# Designing a minibinder against a haem-NO-binding protein

A phenylalanine sits on a helix of the haem-NO-binding protein from Halarsenatibacter silvermanii, offering an aromatic ring amid aliphatic and polar neighbours. This surface is the target site for a helical, 70-residue minibinder.

Target sequence: MKGTLVKAMQEMVENEHGQNMWQRIIETSMLGDDFDVNILADVEDEKFKNLLNTTAEVLDISKKEAMDRFAHYFILEYALDTFAINMYFSQSDSAREFLLKMDDVHRRLTKNIDDASPPRFDYEKKDDGSLLMTYNSERGMFELFKSLAEAVGEYFNDDLRIREAGKNTVEIKFS

Starting binder: LTLEEIRKKYDEYDIQLVRAMENEGVKIDQKKMYKLSPEDQKEELVKLFDKNEDAYLKAIAELDKLKNGQ

Structure prediction before any mutation:
């Protein structure tokens, strides 16, 4: 649910660069005077992508670095301070177990929200324990998903080897 | 507002209600919660929400609005 992602991005920027920097990012992104950060609402992929790209531009870093910094902040700092999110981490013993829950978790988080468009995941479980995960979204959001998956591996101290294995698809090896 | 009414809303909204309450500034003691069974966690949260009625009513109003597309 991208409203939470927007809130986490606001928090990251404000903590590291101050409220004036966040205000500059909002203005530069042209989201409008009435843009409100609402963790309960879904945010259109285009709006979130624009916000992420604008953040990279204003901070003068690459889009990949912005995604990696945000993914690290979201998984290793923001989520751990939020009981409603951290409970899913606490209920998992490995990155693999956590990643397998993501489709169901996103469905549950949005089931009562009109016009929600949660990310959807397809899974193929390999005999060697690896996963093929397909993230059904725009290319920009797929790149963020890869950064998020890497951060999940860091959280569990699991050595994840992630490689692209087709359109919007990664192969993840757990060792 | 009764605990039973809050329990019914918790059953309806589940984790979304917990998220809405945190968004309204209600602090949840994570160390305490992780020592509890899922059933005891629910009861502790219901009691916490009852103690934070203003935040609860705002959270429910927002969740109801999102459910109805308003």
């Amino acid at each position: 649910m991208k409203g939470t992602l927007v809130k986490a991005m606001q928090e990251m920027v404000e903590n590291e660069h101050g409220q004036n920097m966040w205000q500059r990012i909002i203005e530069t992104s042209m989201l409008g005077d009435d843009f409100d950060v609402n963790i309960l609402a879904d945010v259109e992929d285009e709006k979130f992508k624009n916000l992420l790209n604008t953040t990279a531009e204003v901070l003068d870093i690459s889009k990949k670095e912005a995604m990696d910094r945000f993914a690290h902040y979201f998984i290793l700092e923001y989520a751990l301070d939020t009981f409603a999110i951290n409970m899913y981490f606490s209920q998992s013993d490995s990155a693999r177990e956590f990643l397998l829950k993501m489709d169901d978790v996103h469905r549950r988080l949005t089931k009562n929200i009109d016009d929600a468009s949660p990310p959807r995941f397809d899974y193929e479980k390999k005999d060697d324990g690896s996963l093929l995960m397909t993230y059904n979204s725009e290319r920009g959001m797929f790149e963020l998903f890869k950064s998020l998956a890497e951060a999940v591996g860091e959280y569990f101290n699991d050595d994840l080897r992630i490689r692209e294995a087709g359109k919007n698809t990664v192969e993840i090896k757990f060792s | 507002l009764t605990l039973e009414e809050i329990r019914k809303k918790y059953d309806e909204y589940d984790i979304q209600l917990v998220r809405a309450m945190e968004n309204e500034g209600v602090k949840i003691d994570q160390k305490k919660m992780y020592k509890l069974s899922p059933e005891d966690q629910k009861e502790e949260l219901v009691k916490l929400f009852d103690k934070n009625e203003d935040a609860y009513l705002k959270a429910i109003a927002e969740l109801d609005k999102l459910k109805n597309g308003q």

Every structure and binding effect here is computed rather than measured. Each step mutates the best binder so far, called the incumbent.

## Step 1: A20Q

Problem: If the incumbent acquires A20Q, which way does binding move?

Solution: Probably nowhere; the prediction stays flat, and the incumbent remains. On binder helix 2, glutamine rests against target Leu40 as alanine does, without adding a hydrogen bond. Binder Glu62 loses touch with that leucine.

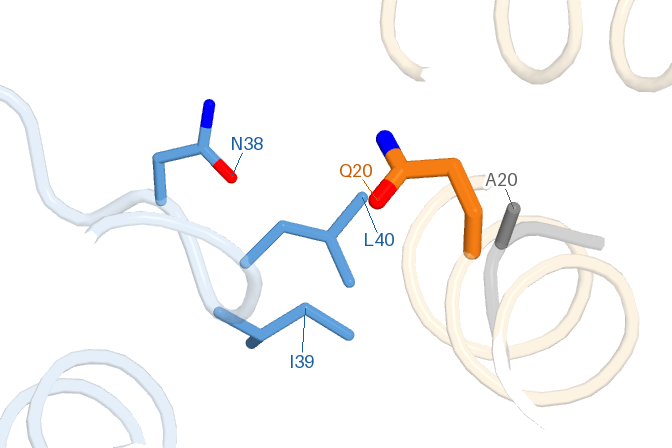
A20Q, with the old side chain gray, the new one orange, and target Asn38, Ile39 and Leu40 blue. Here and below, any dashes link polar atoms that lie close in one sampled model; only those that persist from model to model count as bonds in the text.

## Step 2: Q41L and L63W

Problem: Is the Q41L/L63W variant a poorer binder than the incumbent?

Solution: Yes, it is predicted to be far poorer. Binder Gln41 grazes target Phe83, and binder Leu63 meets target Leu40, but the variant cannot be placed reliably. Tryptophan may be too bulky, though either mutation could be responsible.

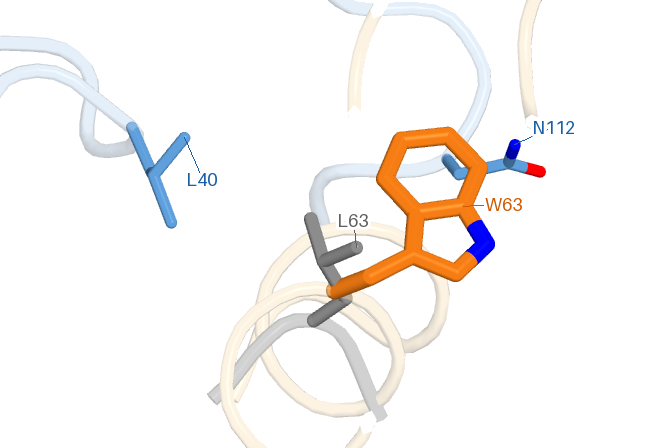
L63W, overlaid on the incumbent's pose, near target Leu40 and Asn112.

## Step 3: E22M and Y34K

Problem: Does E22M/Y34K retain, exceed or fall short of the incumbent's binding?

Solution: It falls far short in the prediction, with no dependable pose. Binder Glu22 hydrogen-bonds to the target backbone at Phe83 and Ala84, a job methionine does poorly. Binder Tyr34 covers target Phe83 and Ser90 and bonds to Asn86. Either loss could matter.

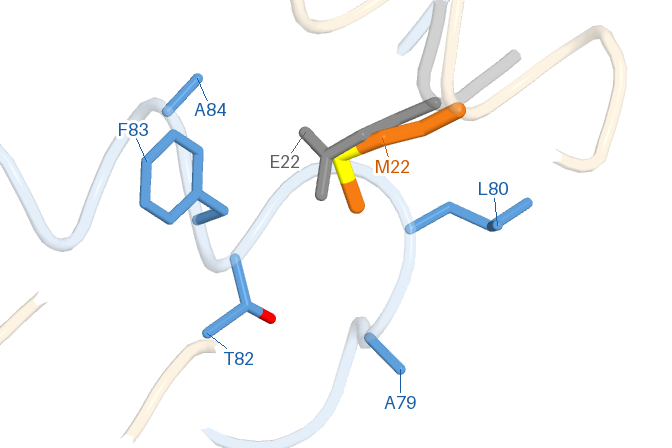
E22M beside target Thr82, Phe83 and Ala84.

## Step 4: I15R

Problem: Does I15R make the association less stable?

Solution: Yes, much less stable as modelled, leaving the pose uncertain. Ile15, on binder helix 2, nestles against target Ala84 and Met87. This nonpolar patch probably accommodates a long, charged side chain badly.

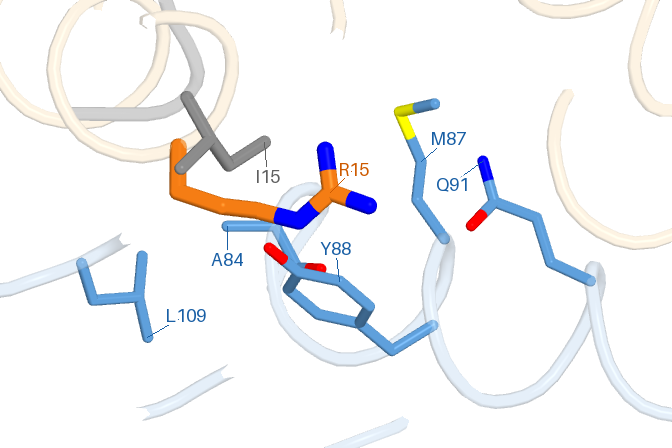
I15R near target Ala84, Met87 and Leu109.

## Step 5: L66A

Problem: Does L66A undermine what the incumbent does well?

Solution: No, predicted binding keeps pace, though the mutation is not adopted. Binder Leu66 touches target Leu40 and shares a backbone hydrogen bond with target Asp114. Alanine merely brushes target Ile113 and Asp114, suggesting that the original contacts are dispensable.

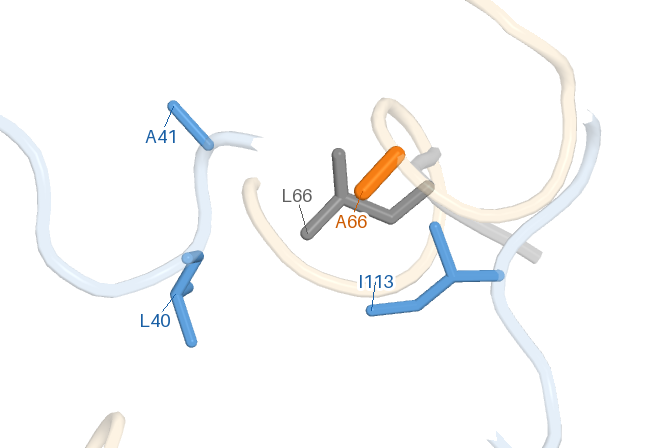
L66A near target Leu40, Ala41 and Ile113.

## Step 6: E22A and M33L

Problem: Suppose the incumbent acquires E22A and M33L: where does binding go?

Solution: Sharply downward, by prediction, and no reliable pose emerges. Alanine cannot reproduce binder Glu22's bonds to the target backbone, while leucine reshapes binder position 33, which leans on target Phe83. Suspicion falls on Glu22 again, but its effect is not isolated.

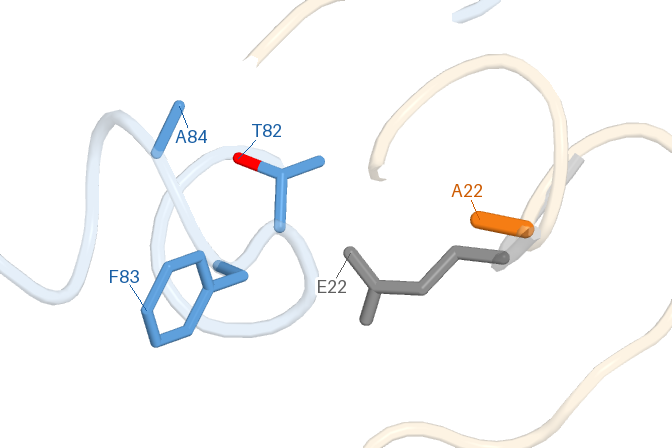
E22A beside target Thr82, Phe83 and Ala84.

## Step 7: Q16E and N23V

Problem: Is Q16E/N23V a poorer binder?

Solution: Yes, it is expected to be poorer. Binder Glu16 keeps a hydrogen bond to target Asn112 but loses the one to target Leu109's backbone, plausibly because glutamate lacks glutamine's donor group. Binder Val23 keeps target Ile39 and adds Leu40. The separate effects are unknown.

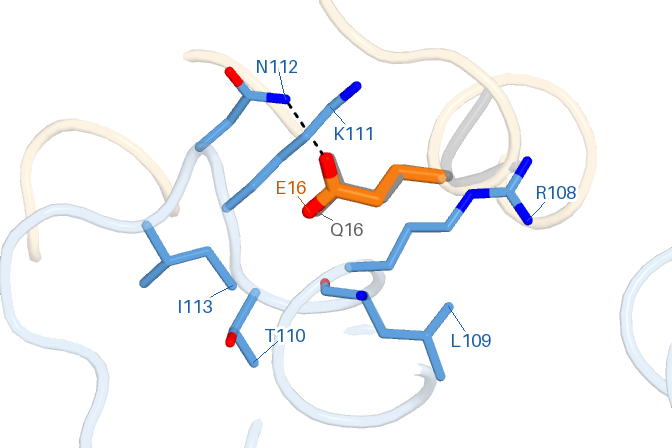
Q16E near target Arg108, Leu109 and Asn112.

## Step 8: R19Y and L57E

Problem: Does R19Y/L57E match, exceed or trail the incumbent?

Solution: Its predicted binding exceeds the incumbent's, and both mutations carry forward. Binder Arg19 hydrogen-bonds to target Thr4 and the Ile39 backbone, and touches Ala84 and Leu109. Tyrosine bonds to target Thr4 and Tyr78 while settling among Ile39, Leu40, Thr82, Ala84 and Ile85, although binder Ala20 and Glu62 lose their packing on target Leu40.

A ring with a polar tip seems suited to this largely nonpolar pocket. Binder position 57 makes no lasting target contact before or after, so tyrosine is the likelier, though unproven, cause.

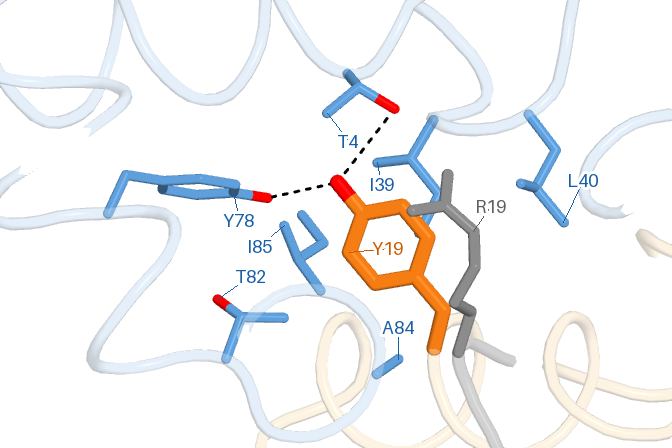
R19Y among target Thr4, Ile39, Tyr78 and Ile85.

## Step 9: K8E and D50N

Problem: Do K8E and D50N destabilize the association?

Solution: No, computed stability is about the same, and the incumbent stays. These positions, on binder helices 1 and 4, have no steady hold on the target in either form, which probably explains why their charges matter little.

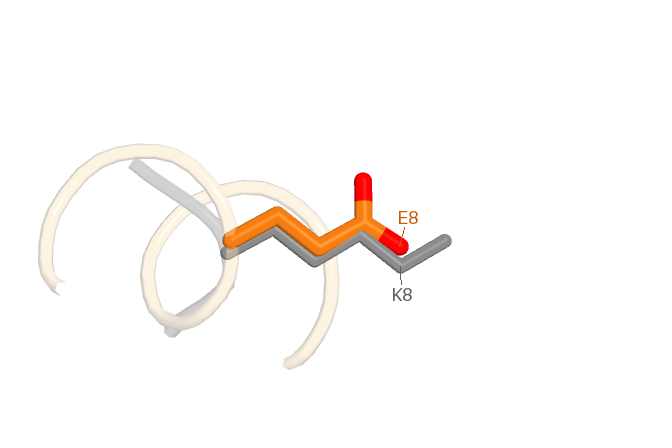
K8E, with no target residue close enough to draw.

## Step 10: L45E

Problem: Does L45E undermine the incumbent?

Solution: Yes, it weakens predicted binding. On binder helix 4, both leucine and glutamate only skim target Phe83, so the contacts do not explain the decline.

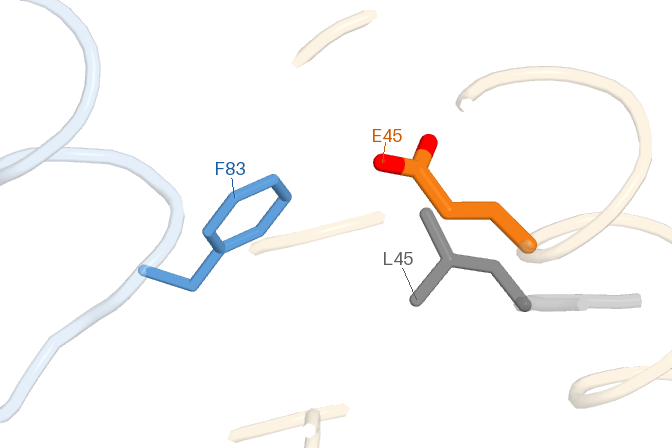
L45E near target Phe83.

## Step 11: A20Q

Problem: If the present incumbent acquires A20Q, which way does binding move?

Solution: Upward, the prediction says, and this variant becomes the incumbent. Binder Ala20 now scarcely reaches target Ile39, whereas glutamine lies against target Ile39 and Leu40 and hydrogen-bonds to Asn38. Elsewhere, binder Glu12 loses its backbone bond to target Asn112, and binder Leu66 leaves target Leu40.

The same mutation is neutral in step 1. Perhaps the neighbouring binder Tyr19 shifts the fit enough for the amide to find a partner.

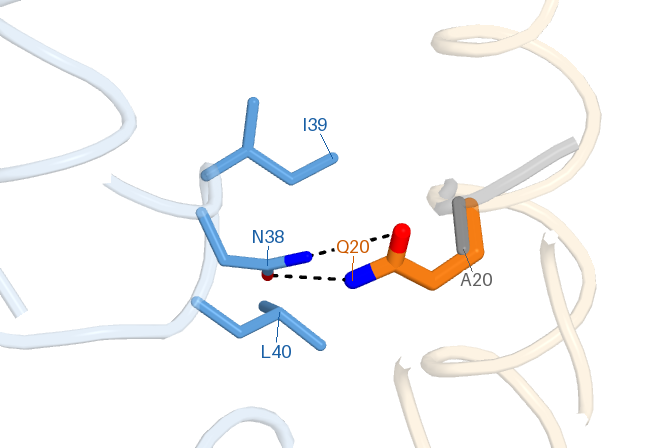
A20Q beside target Asn38, Ile39 and Leu40.

## Step 12: Q16I and Q41L

Problem: Does Q16I/Q41L bind more poorly than the incumbent?

Solution: Yes, as modelled. Binder Ile16 still touches target Leu40 and Leu109 but cannot make glutamine's hydrogen bonds to the Leu109 and Lys111 backbone. Binder position 41 loses its faint contact with target Phe83, and the salt bridge from binder Asp14 to target Arg108 disappears. New contacts at the binder's N-terminus apparently fail to compensate.

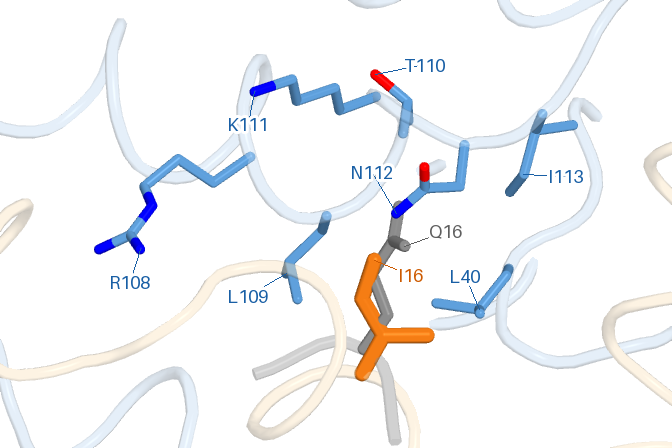
Q16I near target Leu40, Leu109 and Lys111.

## Step 13: Q30V

Problem: Does Q30V retain, exceed or fall short of the incumbent's binding?

Solution: It is predicted to fall far short. Gln30, on binder helix 3, hydrogen-bonds to target Asn86 and the Leu80 backbone. Valine preserves only the packing against target Phe83, suggesting that the amide is important. Extra contacts between binder Tyr34 and target Asn86 do not rescue it.

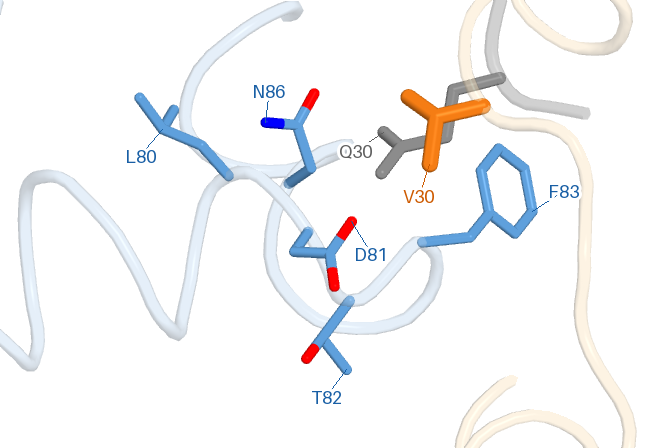
Q30V near target Leu80, Phe83 and Asn86.

## Step 14: I15V and Y19A

Problem: Do I15V and Y19A make the association less stable?

Solution: Yes, modelled stability drops. Binder Val15 keeps target Ala84 and Leu109 but loses Met87. Binder Ala19 largely vacates the tyrosine's pocket and forfeits both hydrogen bonds. Either truncation could contribute.

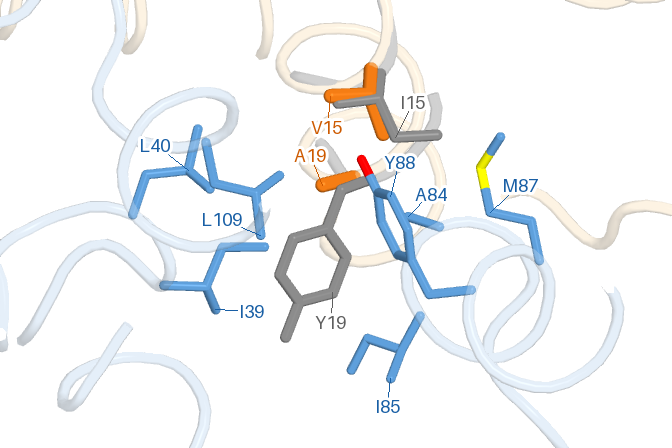
Y19A and I15V near target Ile39, Ala84 and Met87.

## Step 15: E22K and M33R

Problem: Do E22K and M33R undermine the incumbent's strengths?

Solution: Yes, predicted binding suffers severely, with no trustworthy pose. Lysine cannot accept hydrogen bonds from the target backbone as binder Glu22 can, and arginine brings charge to where binder Met33 meets target Phe83. Both are plausible causes.

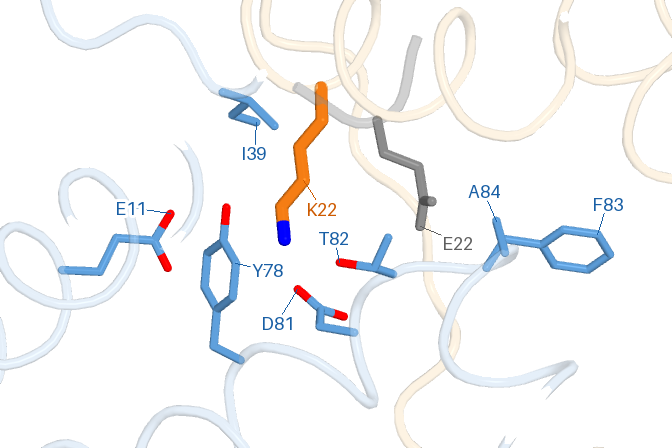
E22K near target Thr82, Phe83 and Ala84.

## Step 16: Q30R

Problem: Were the incumbent to acquire Q30R, where would binding go?

Solution: Steeply downward, by computation. Binder Arg30 still touches target Phe83 and bonds to the Asp81 backbone, but the bonds to Leu80 and Asn86 vanish. Binder Tyr34 also loses target Met87. Together with Q30V, this suggests that glutamine's particular reach and bonding pattern matter.

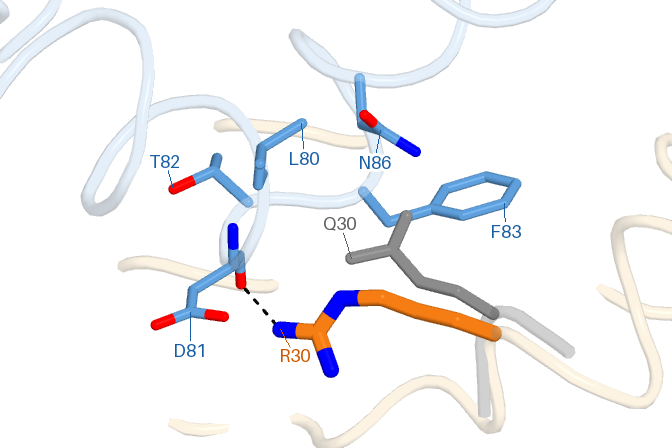
Q30R near target Leu80, Asp81, Phe83 and Asn86.

## Step 17: Q16L and Y19S

Problem: Is Q16L/Y19S a poorer binder?

Solution: Yes, it is expected to be much poorer. Binder Leu16 touches target Leu109 and Ile113 without glutamine's bonds to the backbone, and binder Ser19 hardly reaches the pocket. Binder Gln20 and Glu62 also lose their bonds to target Asn38, so the disturbance seems to spread.

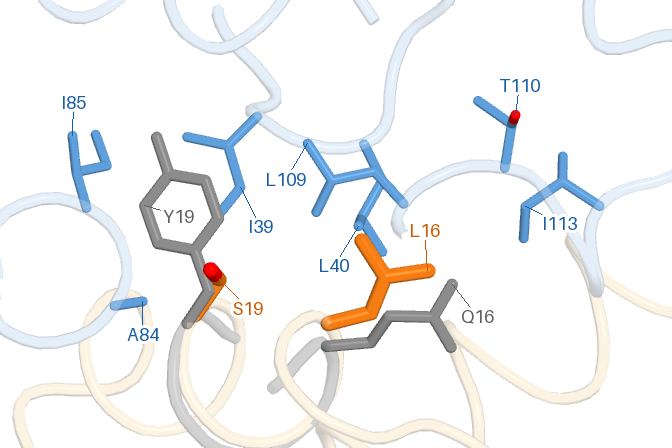
Y19S and Q16L near target Ile39, Ala84 and Leu109.

## Step 18: K67R

Problem: Does K67R retain, surpass or trail the incumbent's binding?

Solution: It retains it in the prediction, and the incumbent stands. On binder helix 5, arginine rests on target Asn112, which lysine only grazes. This peripheral contact appears to add little.

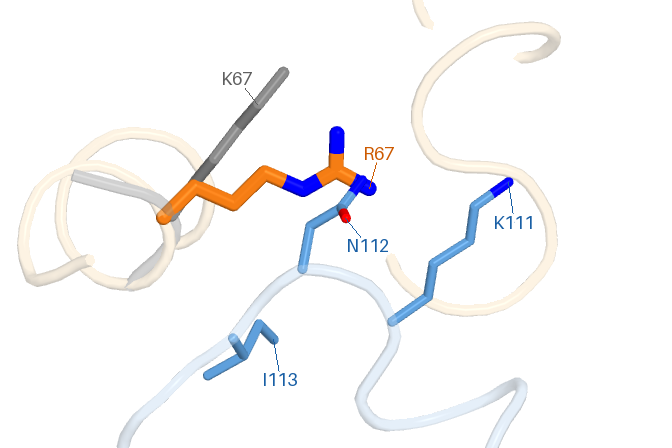
K67R near target Lys111, Asn112 and Ile113.

## What this target wants

The best design carries R19Y, A20Q and L57E. It is predicted to bind far better than the start, with a confidently modelled interface.

Final binder: LTLEEIRKKYDEYDIQLVYQMENEGVKIDQKKMYKLSPEDQKEELVKLFDKNEDAYEKAIAELDKLKNGQ

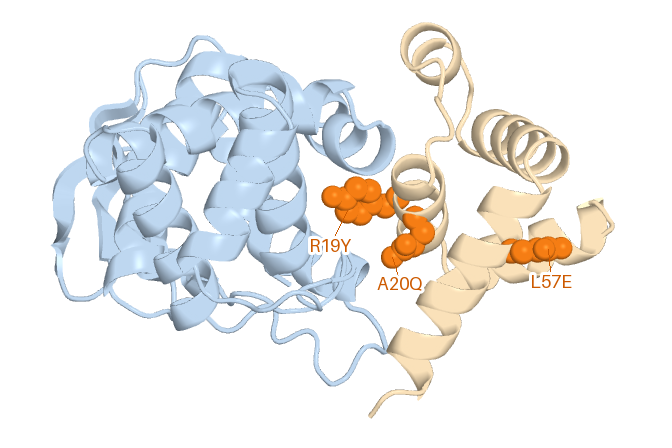
The final complex, with the target pale blue, the binder pale orange, and the side chains changed by R19Y, A20Q and L57E as orange spheres.

The predictions favor an interface carried by binder helices 2 and 3. On helix 2, they favor nonpolar Ile15 against target Ala84 and Met87, a pocket-filling tyrosine at 19 and, alongside it, glutamine at 20 to reach target Asn38. Binder Gln16 and Glu22 appear worth keeping as partners for the target backbone, though the evidence at positions 16, 19 and 22 comes from paired mutations.

On helix 3, the predictions favor binder Gln30 bridging target Leu80 and Asn86, with binder Met33 and Tyr34 supplying hydrophobic and aromatic surface around target Phe83. They disfavor arginine at binder position 15, valine or arginine at 30, glutamate at 45, and pairs of mutations that shrink position 19 or replace Gln16 or Glu22. Binder positions 8, 50, 66 and 67 tolerate the substitutions tried.